# Shaping a helical minibinder against a DUF5666 domain

How can a binder grip a surface that offers mostly hydrophobic side chains and bare backbone? That is the problem at this site on a DUF5666 domain-containing protein from unclassified Gemmatimonadota, where strands run into glycine-rich loops. All structures and binding effects described here are computed, not measured.

Target sequence: MRYLPRAAALAAILVTPALTSAPVQPSTYTYRGTVHTVQPRAGSLELITGVGFALRLVQMRAVAATRIEKAGVAIALADLKPGDVVRADCRRTTMGLVADRIIEIDGTAAR

Starting binder, 74 residues: MSEEELEERRIRRLMQLVYGYVEYYVERVKRGEKVSRAMGEMAYILLTSLLRDLREKRPRLAREFERMIEELLA

Predicted complex (target, then binder):
């Protein structure tokens, strides 16, 4: 009987998860910027972030679990308008950036 | 396309993004619509930071951008 498990051992070696990868860092990416576009029905928005030559557009999705607020009060994605200043805490996923929390910044509350 | 040409295209897109935000802010102010302090501060930061980098590294584009902004604010 040829029960030498030759193939099983080799197959296990080929799947090397040496990655390190905690690939997934469940890291939160924080973006501060202004709303460039918002698509409330699609659940997406795009921010202008950075300064000078480091300026860029960052696209992200807002899903049902995303918390969106202004001055501590929950608001809807549709309440964000182009030009609004926000901070967004995001997670990187295989489908792109997903916002966990979006806070609209309104400096008038401070004065 | 050369690296320099690609970089100039990128910088021109940044000029358009900043111009659009400043225009949005200025037009809301002109119409008497509500703006926040944060929006005004962001418009100032975006404008001055981009212009500073342009003046340092792309002076021809800086002059072009200054003309665009001057026309907007007229």
């Amino acid at each position: 009987m040829r029960y030498l498990p030759r193939a099983a051992a080799l197959a296990a070696i080929l799947v090397t998860p040496a990655l390190t990868s905690a690939p997934v860092q469940p890291s939160t990416y924080t973006y501060r910027g202004t709303v460039h576009t918002v698509q409330p029905r699609a659940g997406s928005l795009e921010l202008i972030t950075g300064v000078g030559f480091a300026l860029r557009l960052v696209q992200m999705r807002a899903v049902a679990a995303t918390r969106i607020e202004k001055a501590g009060v929950a608001i809807a994605l549709a309440d964000l308008k182009p030009g609004d200043v926000v901070r967004a805490d995001c997670r990187r996923t295989t489908m792109g950036l997903v916002a966990d929390r979006i806070i609209e910044i309104d400096g008038t509350a401070a004065r | 396309m050369s690296e320099e040409e690609l970089e100039e295209r990128r910088i021109r897109r940044l000029m358009q993004l900043v111009y659009g935000y400043v225009e949005y802010y200025v037009e809301r102010v002109k119409r008497g619509e509500k703006v926040s302090r944060a929006m005004g501060e962001m418009a100032y930061i975006l404008l001055t930071s981009l212009l500073r980098d342009l003046r340092e590294k792309r002076p021809r584009l800086a002059r072009e951008f200054e003309r665009m902004i001057e026309e907007l604010l007229a």

The binder's first two helices span the site from target Phe53 to target Val85 and Ile105. Each mutant is built on and compared with the reference, the best design so far. Mutations always refer to the binder.

## 1. What does Asp53Leu do?

Binder Asp53 packs against target Phe53 and hydrogen-bonds to its backbone. The mutant comes out far behind in the prediction. Leucine touches target Gly52 and Phe53 but cannot make that hydrogen bond, which probably explains the loss.

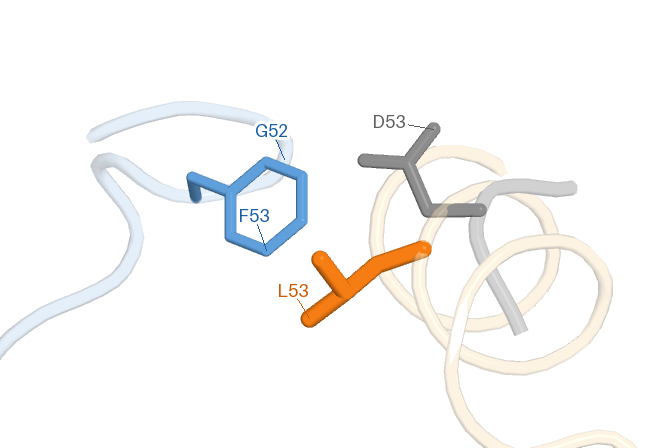
Asp53Leu beside target Gly52 and Phe53, with the old side chain gray, the new one orange and target residues blue. Only one of the repeated predictions is pictured each time, with dashes for its possible hydrogen bonds; the text counts only contacts that most of the models share.

## 2. How does Leu17Gln + Ala38Val fare?

Binder Leu17 rests on target Leu57, and Ala38 on target Val85, Ile105 and Asp106. The modelled interaction gets much weaker. Gln17 still reaches Leu57, while Val38 keeps only Val85. Either added polarity at 17 or crowding at 38 could be responsible.

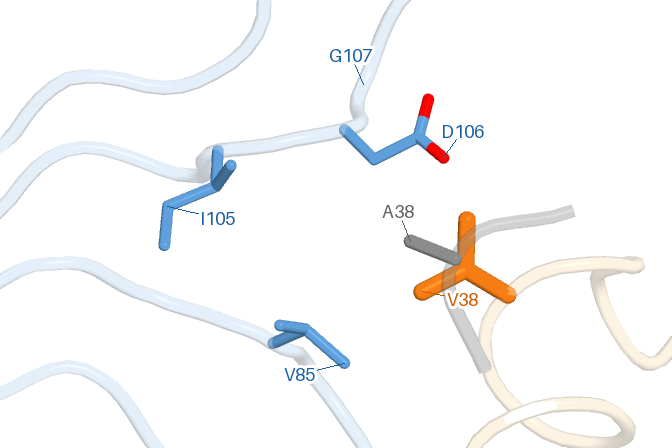
Ala38Val near target Val85, Ile105 and Asp106.

## 3. What follows from Tyr24Ile + Met39Tyr?

Both binder residues touch target Gly83, and Tyr24 also packs on target Pro82 and bonds to its backbone. The pair is predicted to destabilize the complex greatly. Tyr39 stays on Gly83, but Ile24 makes no lasting contact, and binder Tyr21 moves its backbone hydrogen bond from Gly83 to target Val35. Neither mutation can be blamed alone.

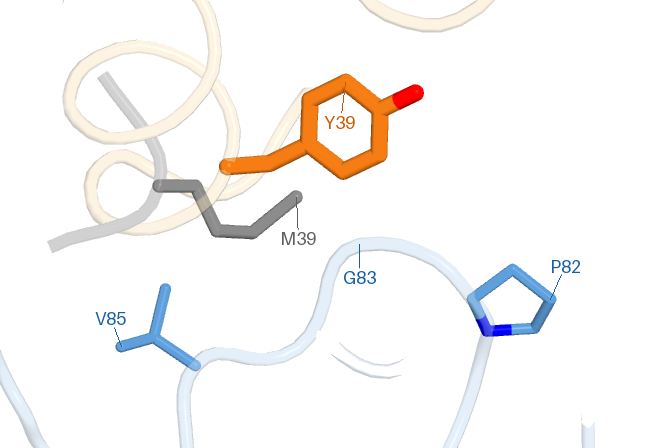
Met39Tyr near target Pro82, Gly83 and Val85.

## 4. What happens with Ala38Glu?

Ala38, in the binder's second helix, nestles against target Val85, Ile105 and Asp106. This mutant falls behind in the prediction. Glutamate gains a backbone hydrogen bond to target Gly107 but leaves Asp106. A long, acidic side chain probably fits poorly between hydrophobic residues and another acid.

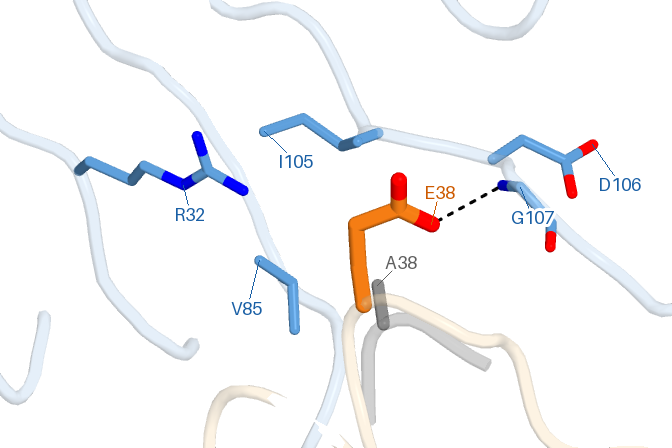
Ala38Glu among target Val85, Ile105, Asp106 and Gly107.

## 5. Where does Asp53Glu + Leu54Arg lead?

Both binder residues lie against target Phe53, with Asp53 also bonding to its backbone. The modelled interaction becomes far weaker. No reliable binding arrangement emerges, so new contacts cannot be read. A charge in place of leucine beside the ring is a plausible cause, though this pair cannot establish it.

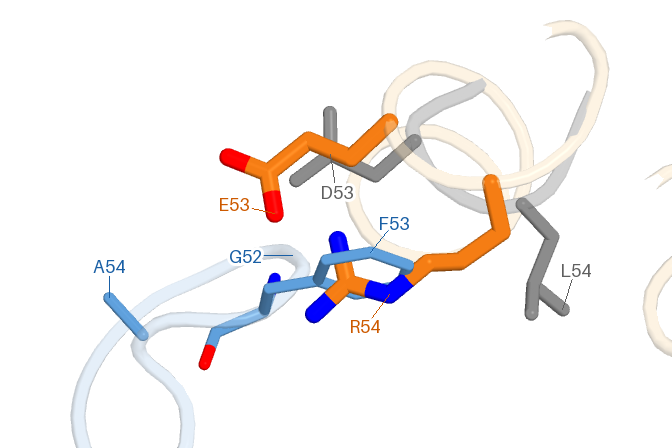
Asp53Glu + Leu54Arg, overlaid on the reference pose, near target Gly52, Phe53 and Ala54.

## 6. What is the effect of Leu14Lys?

Leu14, in the binder's first helix, packs against target Phe53 and Leu55. The mutation is predicted to stabilize the complex, and this mutant becomes the reference. Lysine keeps both contacts and hydrogen-bonds to both backbones, although binder Arg10 loses its bond to Phe53. Lysine's carbon chain likely stands in for leucine while its amine reaches exposed carbonyls.

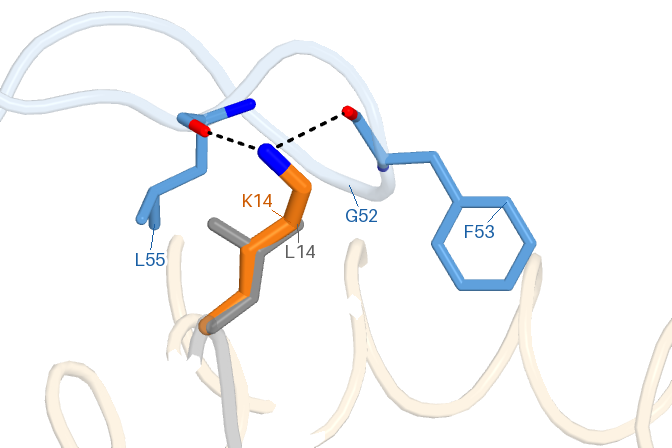
Leu14Lys beside target Gly52, Phe53 and Leu55.

## 7. How does Leu54His compare?

Binder Leu54 leans on target Phe53. In the prediction, histidine comes out far behind. The model finds no dependable placement for the binder. Together with the Arg54 mutant, this suggests that the position needs a nonpolar side chain.

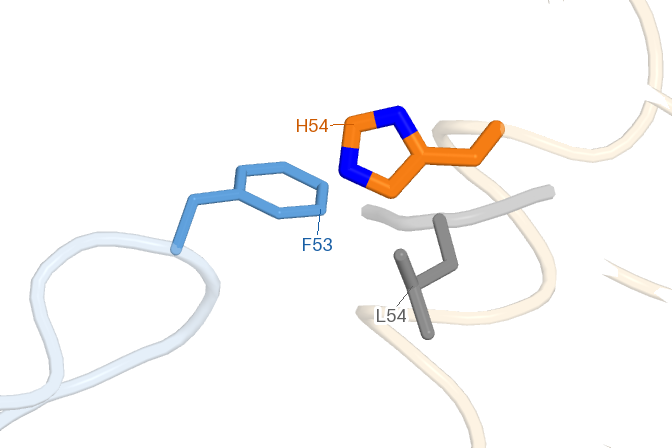
Leu54His beside target Phe53.

## 8. What comes of Ile11Val + Asp53Glu?

Binder Ile11 touches target Phe53, while Asp53 touches target Gly52 and Phe53 and bonds to the latter's backbone. The prediction stays about level, and the reference stands. Both replacements preserve these contacts. Glutamate's tolerance here points to Arg54 as the likelier problem in mutant 5.

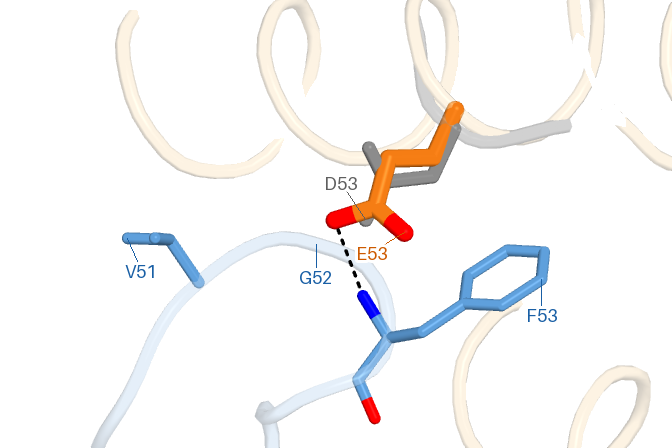
Asp53Glu near target Val51, Gly52 and Phe53.

## 9. What does Ala38Lys + Ile45Met change?

In the reference, binder Ala38 contacts target Val85 and Ile105, and Ile45 only grazes target Val51. The modelled interaction gets weaker. Met45 now packs on Val51, while Lys38 trades Ile105 for target Asp106. Met45's share is unknown, but setbacks with valine, glutamate and lysine suggest little room at 38.

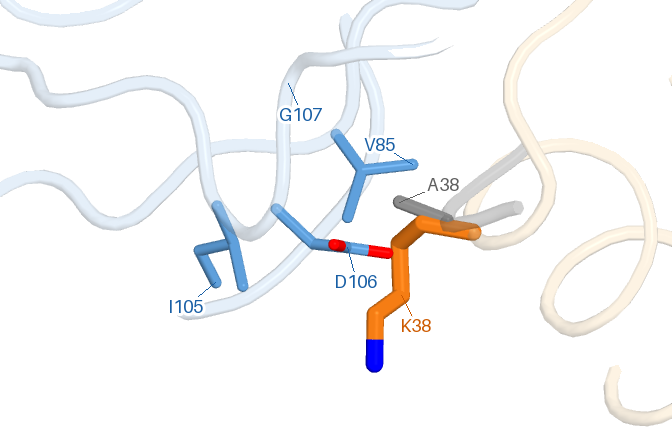
Ala38Lys among target Val85, Ile105 and Asp106.

## 10. What happens with Leu17Met?

Binder Leu17 now sits against target Ile48, Leu55 and Leu57. Methionine is predicted to destabilize the complex substantially. It keeps both leucines but loses Ile48. Leucine's branched shape may fit this patch better, though so modest a contact change hardly explains the size of the drop.

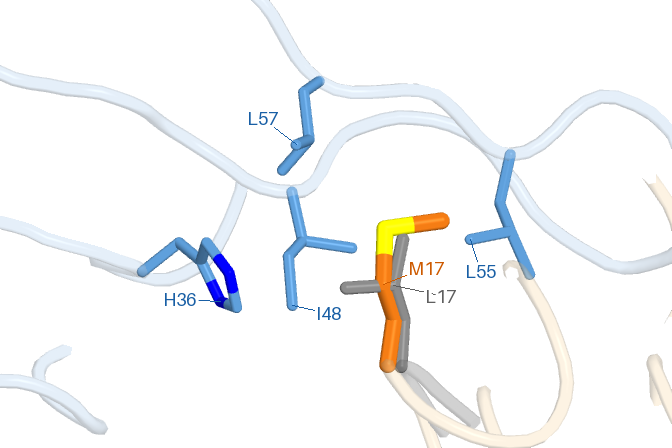
Leu17Met near target Ile48, Leu55 and Leu57.

## 11. How does Leu54Met fare?

Binder Leu54's partner is still target Phe53. The modelled interaction is essentially unchanged, so leucine stays. Methionine packs on the same ring, supporting the idea that hydrophobicity matters more here than exact shape.

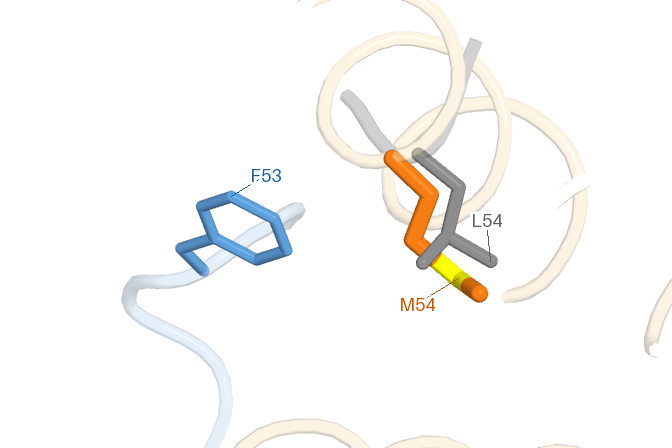
Leu54Met beside target Phe53.

## 12. What follows from Tyr24Leu + Leu46Tyr?

Binder Tyr24 bonds to the backbone of target Pro82 and touches target Gly83, while Leu46 only brushes target Gly50 and Leu55. The pair comes out ahead in the prediction and becomes the reference.

Tyr46 packs on target Thr34, Ile48 and Leu55, and hydrogen-bonds to the Thr34 side chain and the backbones of Thr34 and Ile48. Leu24 rests on Pro82, whose backbone now bonds to binder Arg28. Tyrosine plausibly fills underused space and anchors its hydroxyl on the strands, but neither mutation is tested alone.

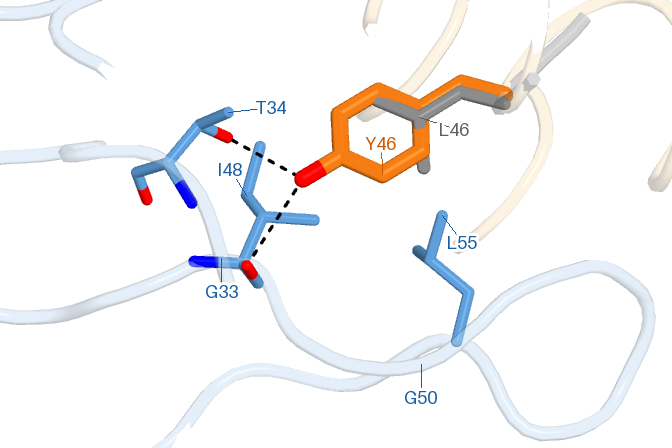
Leu46Tyr among target Thr34, Ile48, Gly50 and Leu55.

## 13. What is the effect of Met42Val?

Binder Met42 lies on target Thr34 and Val85. The prediction shows no clear difference, and the mutation is not kept. Valine reaches both partners, so a shorter hydrophobic group seems sufficient, even though binder Tyr46 and Ser49 each lose a backbone hydrogen bond.

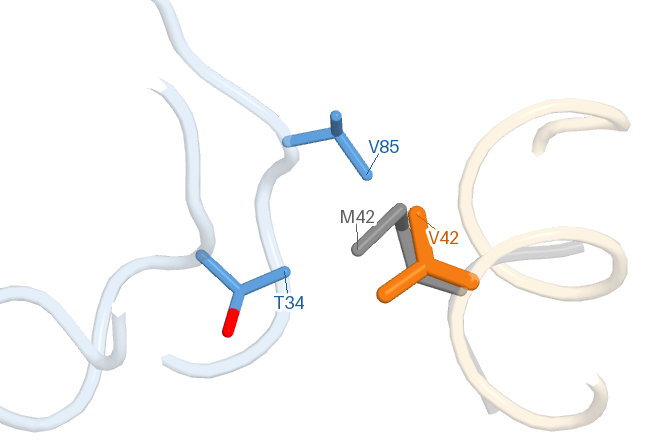
Met42Val beside target Thr34 and Val85.

## 14. What does Arg37Val do?

Binder Arg37 touches target Thr108. The mutant finishes about even in the prediction, leaving the reference in place. Valine only skims target Asp106 and Gly107, suggesting that the arginine contact contributes little.

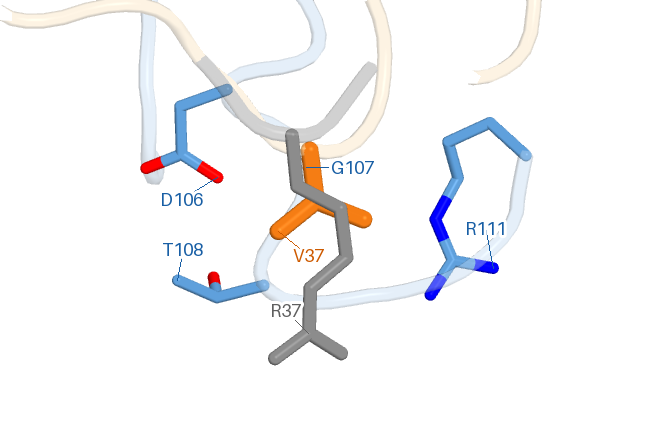
Arg37Val near target Asp106, Gly107 and Thr108.

## 15. Where does Ile11Tyr + Arg28Leu lead?

Binder Ile11 packs on target Phe53, and Arg28 bonds to the backbone of target Pro82. The modelled interaction weakens sharply. Tyr11 still meets Phe53, but Leu28 has no stable partner, and binder Tyr46 loses its bond to the backbone of target Thr34. The missing arginine bond may be responsible, as may the extra bulk at 11.

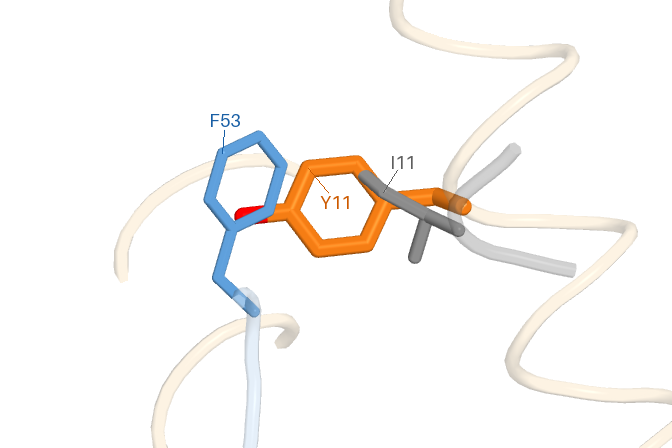
Ile11Tyr beside target Phe53.

## 16. How does Leu24Arg compare?

Binder Leu24 rests against target Pro82. Predicted stability hardly moves, so leucine remains. Arginine also packs on Pro82, presumably through its carbon chain, suggesting that this position can accommodate a charge.

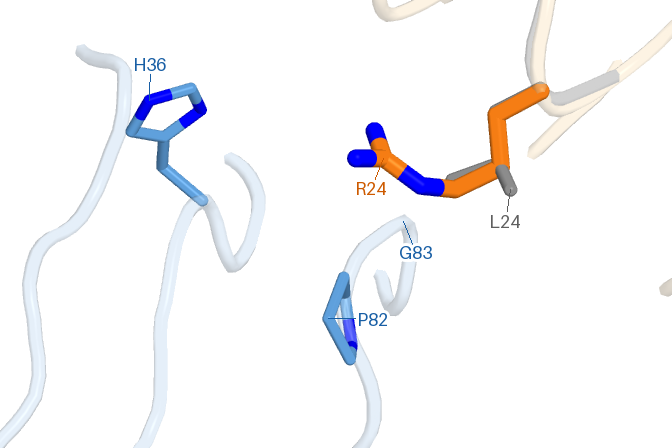
Leu24Arg near target His36, Pro82 and Gly83.

## 17. What comes of Arg13Glu + Phe65Leu?

Neither binder Arg13, in the first helix, nor Phe65, in the third, touches the target consistently. The prediction is about the same, and neither mutation is carried forward. The replacements also stay clear of the target, which likely explains the indifference.

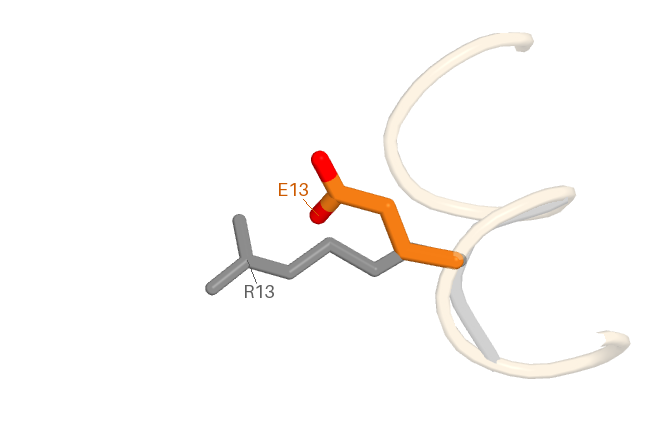
Arg13Glu, with no target residue close enough to draw.

## 18. What does Lys57Arg change?

Binder Lys57 lies against target Phe53. The modelled interaction holds steady, and the reference is retained. Arginine keeps the contact, as might be expected of another long, positive side chain.

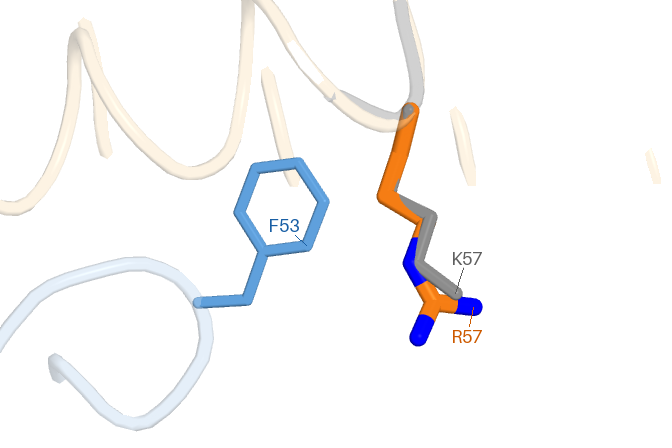
Lys57Arg beside target Phe53.

## What does this target want from a binder?

The best design is mutant 12, carrying Leu14Lys + Tyr24Leu + Leu46Tyr. It comes out far ahead of the start in the prediction, with a confidently modelled interface.

Final binder: MSEEELEERRIRRKMQLVYGYVELYVERVKRGEKVSRAMGEMAYIYLTSLLRDLREKRPRLAREFERMIEELLA

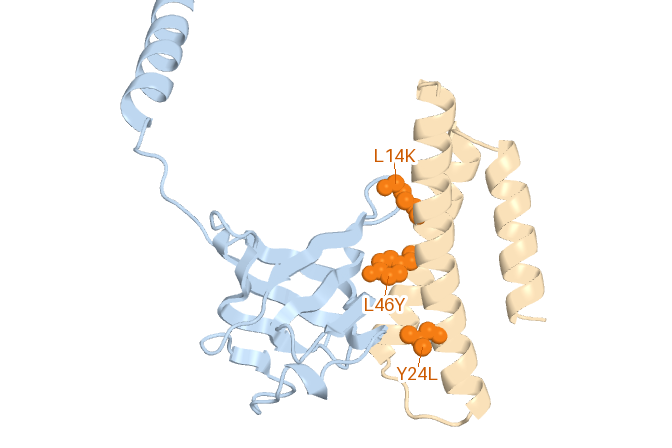
The final complex, with the target pale blue, the binder pale orange and side chains that differ from the start as orange spheres.

The predictions favor side chains that pack against the target while hydrogen-bonding to its backbone. Around target Phe53, that means binder Lys14 and aspartate or glutamate at 53, supported by aliphatic residues at 11 and 50 and leucine or methionine at 54.

Across the strands, they favor binder Leu17 against target Leu55 and Leu57, and Tyr46, introduced together with Leu24, against target Thr34 and Ile48. Toward target Pro82 and Gly83, the best design uses backbone bonds from binder Arg28 and Tyr21, though neither is tested alone. Small Ala38 suits target Val85 and Ile105, with methionine or valine nearby at 42.

Binder positions 24, 37 and 57 accept some substitution. The predictions argue against polar residues at 54, giving up the hydrogen bond at 53, enlarging 38, and replacing Leu17, even with methionine.